# Nanobody mutations against a Nuclear transport factor 2 family protein from Bacteroidota

Target, a Nuclear transport factor 2 family protein (possibly one domain of it): MATNTHLLKKISEEFAKGNLEFSRDYLADDVKWSILGNDTIIGKEQVLEVSKMLQLQSFPVITIKNVVSEGDFVIVESTGEAKTKNGKPYNQTYCDVFWFNNENLQEITTYLDTVLIKEALADS

Starting nanobody (VHH), numbered sequentially from its first residue: QVQLQESGGGLVQAGGSLRLSCAASGTIGSIYIAGWYRQAPGKEREFVATINSGGSTKYADSVKGRFTISRDNAKNTVYLQMNSLKPEDTAVYYCAVLLSGNILRAYWGQGTQVTVSS

The predicted pose of the binder on its target:
């Protein structure tokens, strides 16, 4: 179980930073990804597609703050830094909750500041 | 129901230009992220260009300097200006979007054929 803890943390950190090459083989076929206020997507290929679209933008640049684990859960707190087209800072804080079934990532729930998203879209 | 309609494909000689359009209708929000992807026969679909709601763009190395992605927010439409076309650019081009109403769901167009003859 200690070896699994290191692996689970690594999978979670790489997913949160958008590095899907490492995490890809650990996604359950029916993995779920939810963001508060949005619909949940289900399926490994859908999660990988959306993640790649987000990663290709390199937006925002993610810095890991804290990673904690207990049992089959890993929680990653991170910040994302970016600028709007007008040069104003866009600084988001994320909390991603990862639930594993053995070594397969089964559920991902992302919490973020929805007011910042609405304001950033309004400036466009 | 969200629908994406690509247009502007066709046959063009090497060195020529085409402009692709992708119009989103029935949307549950503005375009958050849009992109163009392409698939040649027998190959995997590959990334071409992307643009976000703030106007930031990224391009595949193979098209950088020749292709320009842009958007018209009022029309919920994304464009791909393709200049200096090469036979290697021959593919079906697909538009894909993430909408602000649900940024975890990707919507894909049906594709438009671009054929570049030597």
């Amino acid at each position: 179980m200690a070896t699994n803890t290191h692996l689970l943390k690594k999978i979670s950190e790489e997913f949160a930073k958008g590095n899907l090459e490492f995490s890809r083989d650990y996604l359950a076929d029916d993995v779920k990804w939810s963001i508060l206020g949005n619909d949940t997507i289900i399926g490994k290929e859908q999660v990988l597609e959306v993640s790649k679209m987000l990663q290709l933008q390199s937006f925002p640049v993610i810095t890991i703050k804290n990673v904690v684990s207990e049992g089959d859960f890993v929680i990653v707190e991170s910040t994302g830094e970016a600028k709007t087209k007008n040069g104003k800072p866009y600084n988001q804080t994320y909390c991603d909750v990862f639930w594993f079934n053995n070594e397969n990532l089964q559920e991902i729930t992302t919490y973020l500041d929805t007011v910042l998203i609405k304001e950033a879209l309004a400036d466009s | 129901q969200v629908q994406l309609q690509e247009s502007g494909g066709g046959l063009v000689q090497a060195g020529g230009s085409l402009r692709l359009s992708c119009a989103a209708s029935g949307t549950i929000g503005s375009i958050y992220i849009a992109g163009w992807y392409r698939q040649a026969p027998g190959k995997e679909r590959e990334f071409v260009a992307t643009i976000n709601s703030g106007g930031s763009t990224k391009y595949a190395d193979s098209v950088k300097g020749r292709f320009t992605i842009s958007r018209d927010n009022a029309k919920n439409t994304v464009y791909l200006q393709m200049n200096s076309l090469k036979p290697e650019d021959t593919a079906v081009y697909y538009c894909a979007v993430l909408l602000s109403g649900n940024i975890l769901r990707a919507y894909w167009g049906q594709g438009t054929q671009v054929t570049v003859s030597s």

Every structure and outcome below is computed, a structure prediction model's opinion of the interface and not a lab measurement.

## 1. Gly54Asp/Leu98Arg

The parent here was the starting nanobody. Its Gly54, in CDR2, only grazed the target's Lys85. Its Leu98, in CDR3, packed against the target's Met53 and Leu54.

The design carrying Gly54Asp/Leu98Arg was predicted to fall far short of the parent in binding the target, so the parent stayed. The model could not settle on a pose, which leaves no new contacts to read. Asp54 would at least have had a charge opposite to Lys85, so the likelier problem is Arg98, a long charged side chain placed against nonpolar ones. The pair was not separated, though.

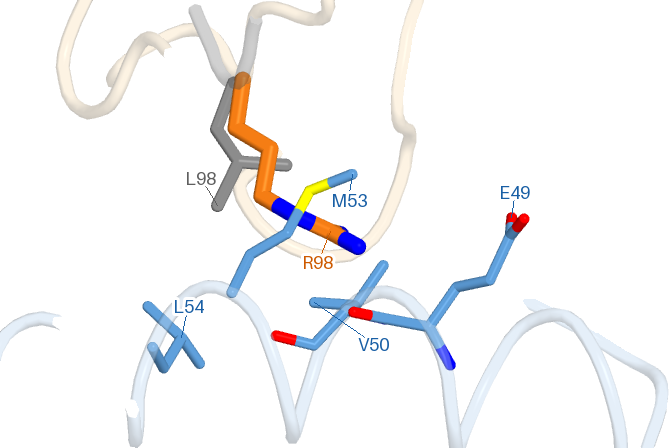
Leu98Arg laid onto the parent's pose, with the old side chain in gray, the new one in orange and the target's Glu49, Val50, Met53 and Leu54 in blue. The close-ups each come from a single predicted structure, whose polar contacts are dashed; some don't hold up in repeat predictions, and the text doesn't count them.

## 2. Leu98Asn

This mutation was made alone on the same parent, at the CDR3 leucine resting on the target's Met53 and Leu54. Asparagine is smaller than leucine, and polar but uncharged.

Logged Leu98Asn. Predicted affinity for the target: much worse. The parent was kept, and the design had no trustworthy pose. With no charge involved, the likely reason is that a polar side chain is a poor partner for Met53 and Leu54.

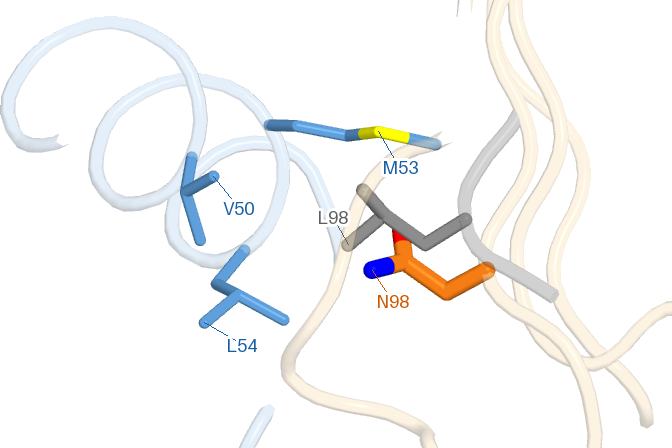
Leu98Asn beside the target's Val50, Met53 and Leu54.

## 3. Asn52Asp/Ala96Thr

Asn52, in CDR2, hydrogen-bonded to the target's Gln57 and packed on it. Ala96, at the start of CDR3, made slight contact with the target's Met53.

What Asn52Asp/Ala96Thr did to predicted binding was weaken it severely, and the parent carried on unchanged. No reliable placement came out of the model. Aspartate is almost the same size as asparagine but negatively charged, which may have spoiled the pairing with Gln57. Ala96Thr could also have contributed, and nothing here tells the two apart.

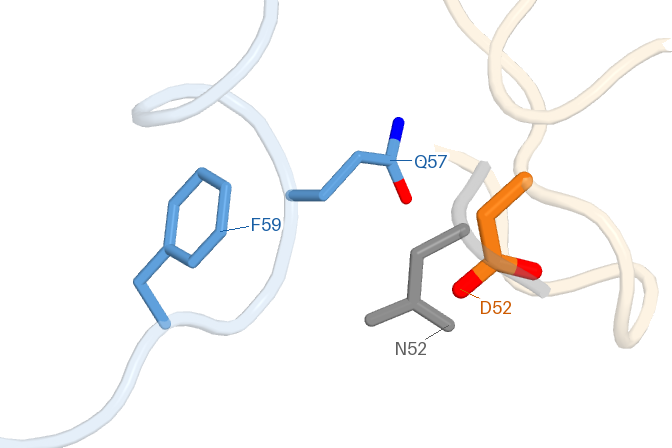
Asn52Asp beside the target's Gln57 and Phe59.

## 4. Ser56Thr

Ser56 is in CDR2, where it lightly touched the target's Gln57. Threonine keeps the hydroxyl and adds a methyl group.

The predicted affinity conferred by Ser56Thr roughly equaled that of the parent, so the parent was not replaced. Thr56 kept the same light touch on Gln57, while the binder's Ser100 picked up packing on the target's Leu121. A small change at a lightly used position probably had little to act on.

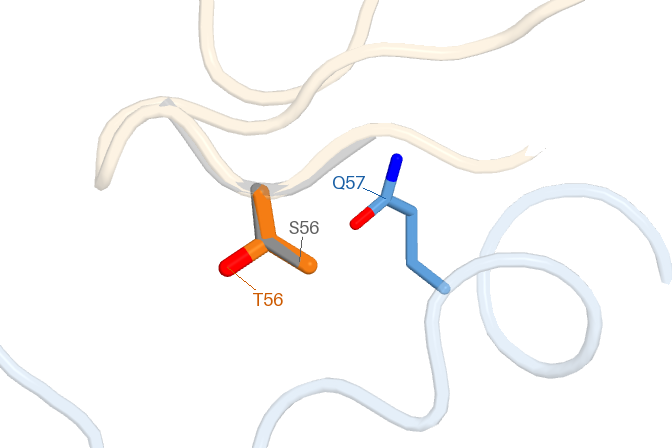
Ser56Thr beside the target's Gln57, with the old binder laid onto the new pose.

## 5. Ile33Pro

Ile33, in CDR1, packed on the target's Leu54 and Gln57. Proline is also nonpolar, but smaller and much more rigid.

Predicted affinity flag for Ile33Pro: down, by a wide margin. The parent remained in place. The model gave no dependable pose, so the cause has to be inferred: proline offers less side chain to cover Leu54, and its rigidity may not suit this loop.

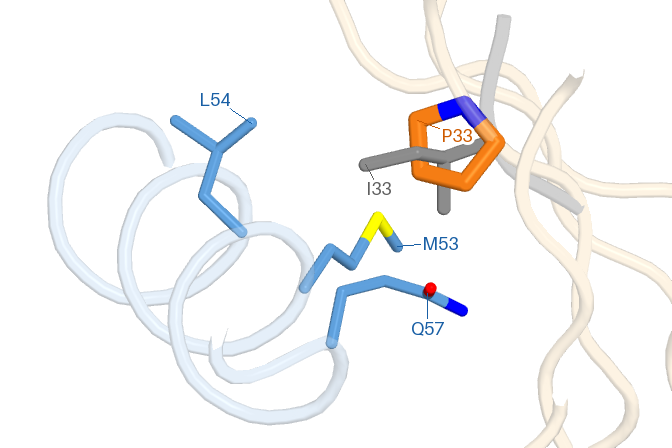
Ile33Pro laid onto the parent's pose, beside the target's Met53, Leu54 and Gln57.

## 6. Ile33Met

This was the same CDR1 isoleucine, on the same parent, with the same packing on the target's Leu54 and Gln57. Methionine is nonpolar too, but unbranched and more flexible.

Mutation: Ile33Met. Predicted binding call: greatly weakened relative to the parent, which was retained. Once more the model found no pose it could stand behind. Since methionine is still nonpolar, greasiness alone does not seem to be enough here. The compact, branched shape of isoleucine may matter as well.

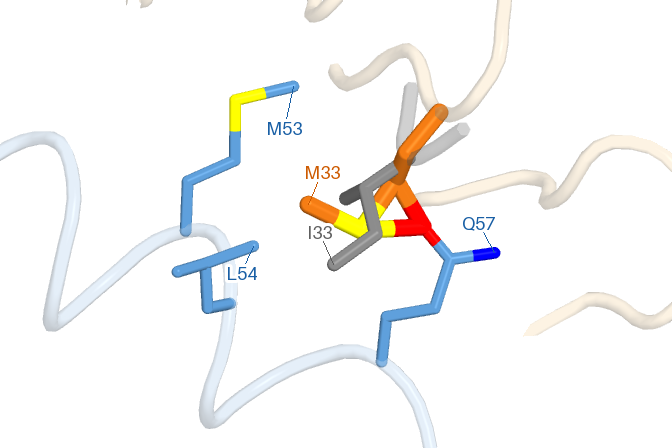
Ile33Met beside the target's Met53, Leu54 and Gln57.

## 7. Ile33Asp/Ser53Thr

Ile33 had the contacts already described. Ser53, in CDR2, brushed the target's Leu121 and Ser124.

The design with Ile33Asp/Ser53Thr was predicted to underperform the parent badly, and the parent stood. Its pose was too uncertain to interpret. A negative charge facing Leu54 is the more obvious suspect, since Ser53Thr is a mild change, but the two were only tried together.

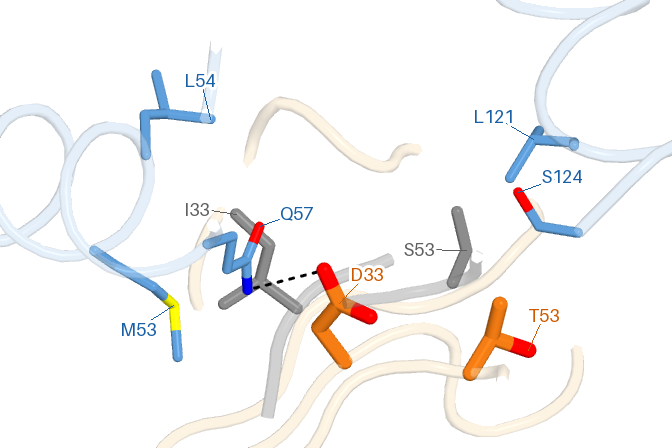
Ile33Asp/Ser53Thr beside the target's Met53, Leu54, Gln57, Leu121 and Ser124.

## 8. Asn102Gly/Ala106Val

Both residues are in CDR3. Asn102 hydrogen-bonded to the target's Asp39, including its backbone, and packed on it. Ala106 packed on the target's Met53.

Logged Asn102Gly/Ala106Val. Predicted affinity for the target: improved. This design became the new parent. Gly102 gave up the side-chain bonds to Asp39 and formed a backbone-to-backbone one with Thr40. Val106 packed on Glu49, Val50 and Met53, and its backbone bonded to Gln46. Elsewhere, the binder's Leu104 gained a backbone bond with Thr40, and Arg105 now packed on Gln46. Valine's larger nonpolar surface probably suits Val50 and Met53, but the credit belongs to the pair.

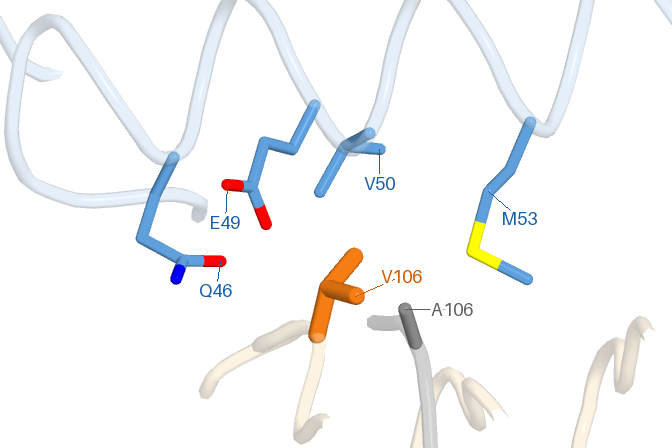
Ala106Val beside the target's Gln46, Glu49, Val50 and Met53.

## 9. Arg105Gln

In the new parent, Arg105 of CDR3 packed on the target's Gln46. Glutamine is shorter and has no charge.

What Arg105Gln did to predicted binding was leave it about as it was, and the parent was kept. Gln105 still packed on Gln46. The positive charge therefore seems to add little at this spot.

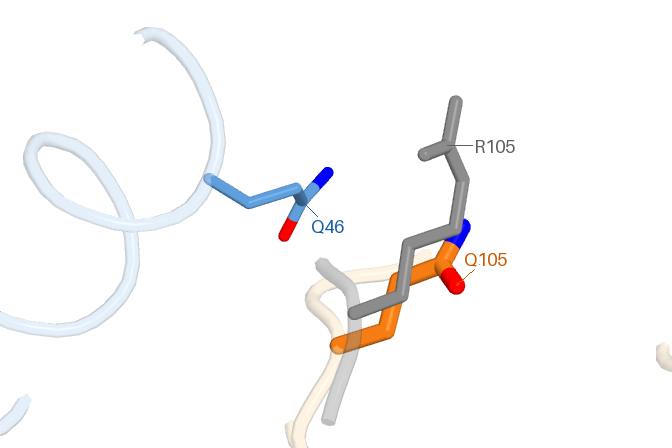
Arg105Gln beside the target's Gln46.

## 10. Ala34Met/Arg105Ser

Ala34, in CDR1, barely reached the target's Met53. Arg105 packed on Gln46, as before.

The predicted affinity of Ala34Met/Arg105Ser was about equal to the parent's, so the parent did not change. Met34 had no lasting contact with the target, and Ser105 only skimmed Gln46 and Val50. The binder's Ser100 gained a hydrogen bond to Asp39, while its Lys58 lost the one to the backbone of Gln57. These gains and losses may have offset each other.

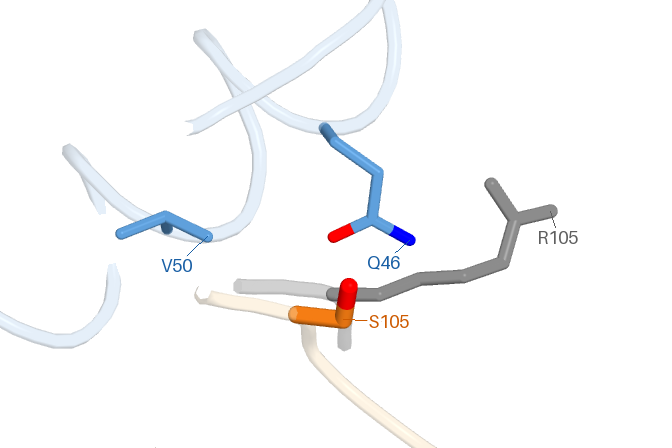
Arg105Ser beside the target's Gln46 and Val50.

## 11. Tyr32Trp/Leu104Pro

Tyr32, in CDR1, lightly touched the target's Asp39. Leu104, in CDR3, packed on Asp39 and Ile41 and shared a backbone-to-backbone hydrogen bond with Thr40.

Predicted affinity flag for Tyr32Trp/Leu104Pro: sharply down. The parent was retained. The binder shifted on the target. Trp32 now packed on Leu121 and Pro104 still packed on Asp39 and Ile41, but the backbone bonds from positions 104 and 102 to Thr40 were gone, as was the bond from Lys58 to Gln57. Proline has no backbone N–H, which may explain part of this, though Tyr32Trp cannot be excluded.

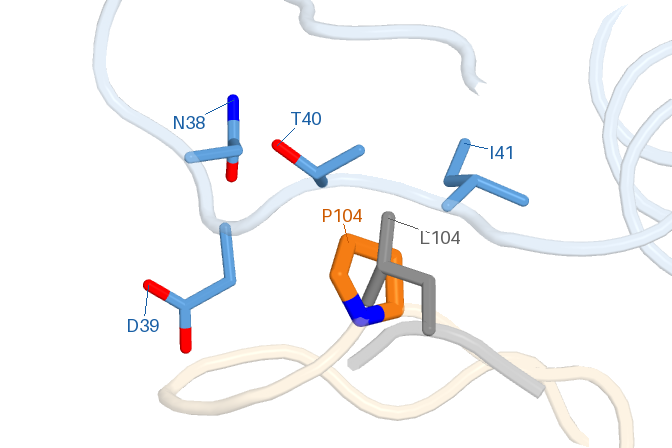
Leu104Pro beside the target's Asn38, Asp39, Thr40 and Ile41.

## 12. Thr50Arg/Asn52Gln

Both CDR2 residues hydrogen-bonded to the target's Gln57, and Asn52 also packed on it.

Mutations: Thr50Arg/Asn52Gln. Predicted binding call: far weaker than the parent, which stayed. The model had no pose it trusted. Arginine is much bigger than threonine, and glutamine is longer than asparagine, so both pairings with Gln57 were probably disturbed. Which change cost more is unknown.

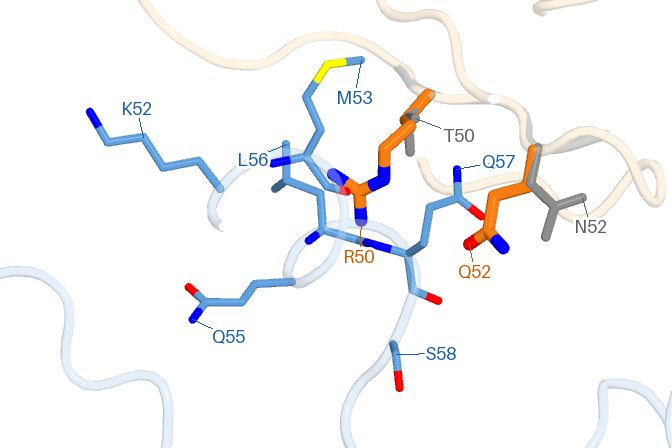
Thr50Arg/Asn52Gln laid onto the parent's pose, beside the target's Lys52, Met53, Gln55, Leu56, Gln57 and Ser58.

## 13. Leu104Met

Leu104 still packed on the target's Asp39 and Ile41, with its backbone bonded to that of Thr40. Methionine is nonpolar, longer and more flexible.

The design carrying Leu104Met was predicted to outperform the parent in binding the target, and it became the parent. Met104 kept all of those contacts and added packing on Val50, while the binder's Ser100 gained a hydrogen bond to Asp39. The longer nonpolar side chain likely explains the reach to Val50.

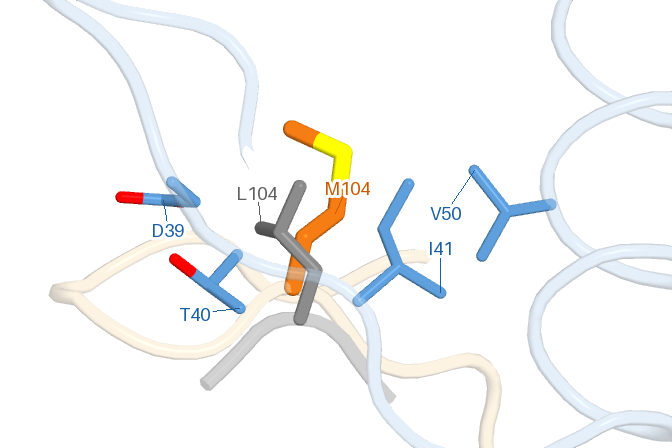
Leu104Met beside the target's Asp39, Thr40, Ile41 and Val50.

## 14. Tyr32Met/Gly101Asn

Tyr32 made faint contact with the target's Leu54. Gly101, in CDR3, hydrogen-bonded to Asp39 through its backbone.

Logged Tyr32Met/Gly101Asn. Predicted affinity for the target: improved, making this the new parent. Met32 just touched Asn38, and Asn101 kept the backbone bond to Asp39. The binder's Met104 added packing on Asn38, but Gly102 lost its backbone bond with Thr40. These modest exchanges do not really explain the gain, and neither mutation can claim it alone.

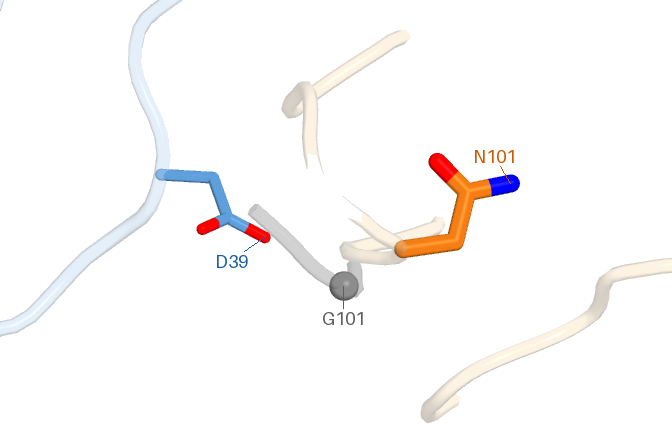
Gly101Asn beside the target's Asp39.

## 15. Ser53Pro

Ser53, in CDR2, lightly touched the target's Leu121.

What Ser53Pro did to predicted binding was weaken it, and the parent was kept. Pro53 held no stable contact with the target, and the neighboring Ser56 lost its packing on Lys85. Gly102 did regain its bond with Thr40. Proline's rigidity may have disturbed the CDR2 loop.

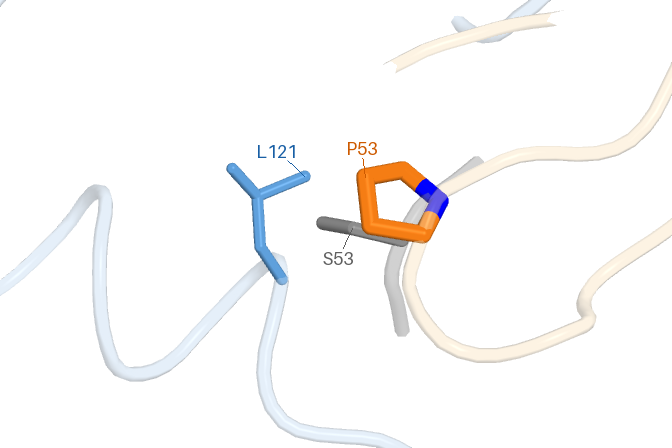
Ser53Pro beside the target's Leu121.

## 16. Gly35Leu/Gly102Ser

Gly35, at the end of CDR1, slightly touched the target's Met53. Gly102 hydrogen-bonded to Asp39 through its backbone.

The predicted affinity of Gly35Leu/Gly102Ser trailed the parent's by a long way, so the parent stayed. Leu35 packed on Met53 and Ser102 hydrogen-bonded to Asp39, yet the whole pose moved. Lys58 switched its bond from the backbone of Gln57 to that of Leu56, and Ser100 lost its bond to Asp39. The bulk of leucine in place of glycine may have pushed the binder away, but the pair was not split.

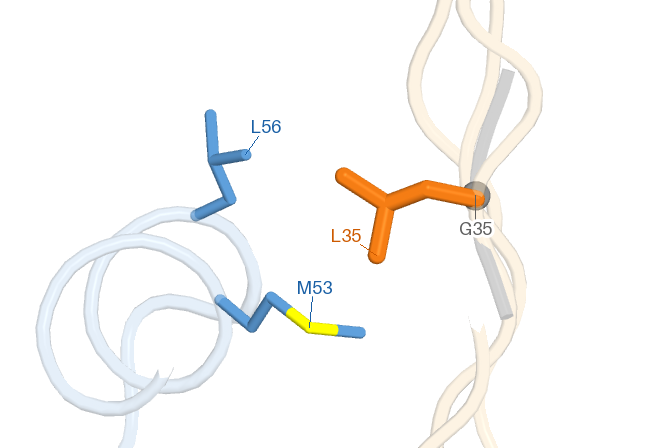
Gly35Leu beside the target's Met53 and Leu56.

## 17. Ala34Ser/Ile103Thr

Ala34 again barely met the target's Met53. Ile103, in CDR3, packed on Ile42.

Predicted affinity flag for Ala34Ser/Ile103Thr: flat, with the parent unchanged. Ser34 kept the faint touch on Met53, and Thr103 made only light contact with Asp39, Thr40 and Ile42. Lys58 exchanged its hydrogen bond to Gln57 for packing on it. The packing on Ile42 was apparently not critical.

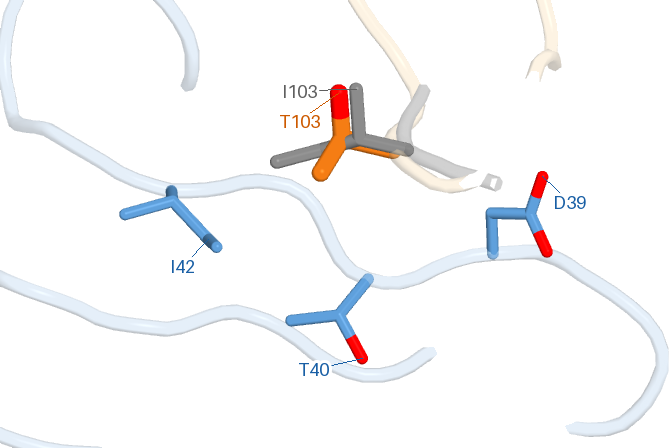
Ile103Thr beside the target's Asp39, Thr40 and Ile42.

## The overall best

The best design was the one from trial 14. It carries Tyr32Met/Gly101Asn/Asn102Gly/Leu104Met/Ala106Val relative to the start, and is predicted to bind far better than the starting nanobody.

Best design: QVQLQESGGGLVQAGGSLRLSCAASGTIGSIMIAGWYRQAPGKEREFVATINSGGSTKYADSVKGRFTISRDNAKNTVYLQMNSLKPEDTAVYYCAVLLSNGIMRVYWGQGTQVTVSS

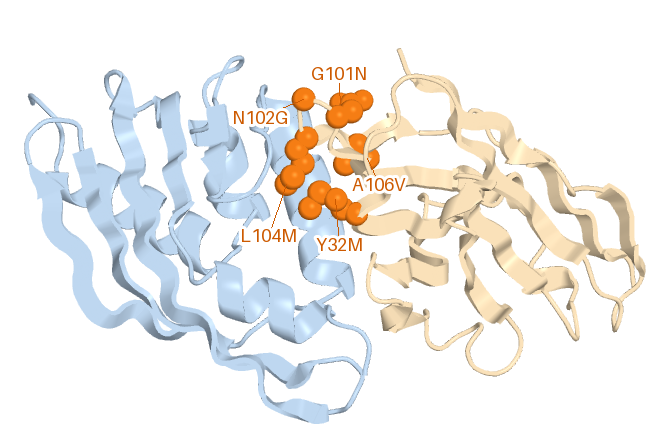
The whole final complex, with the target in pale blue, the binder in pale orange and the side chains that differ from the start as orange spheres.

## What this target wants from a binder

The predictions favor a nonpolar core facing the target's Val50, Met53 and Leu54. Position 98 should stay leucine: asparagine alone was far worse, as was arginine alongside Gly54Asp. Position 33 looks stricter still, since proline and even methionine failed there on their own, so isoleucine is the choice to keep.

Next to that core, the target's Gln57 wants small polar partners. Thr50 and Asn52 both hydrogen-bond to it, and every change tried there came out far worse, though always in a pair.

In CDR3, the predictions favor methionine at 104, and valine at 106 together with glycine at 102. Backbone hydrogen bonds to Asp39 and Thr40 recur in this stretch, so proline is a risky choice, as the Leu104Pro pair suggests. Asparagine at 101 is favored only in company with Met32.

Positions 56, 103 and 105 look forgiving, which makes them reasonable places to adjust other properties. Avoid charge against the nonpolar core, proline at 53 and, more tentatively, bulk at 35.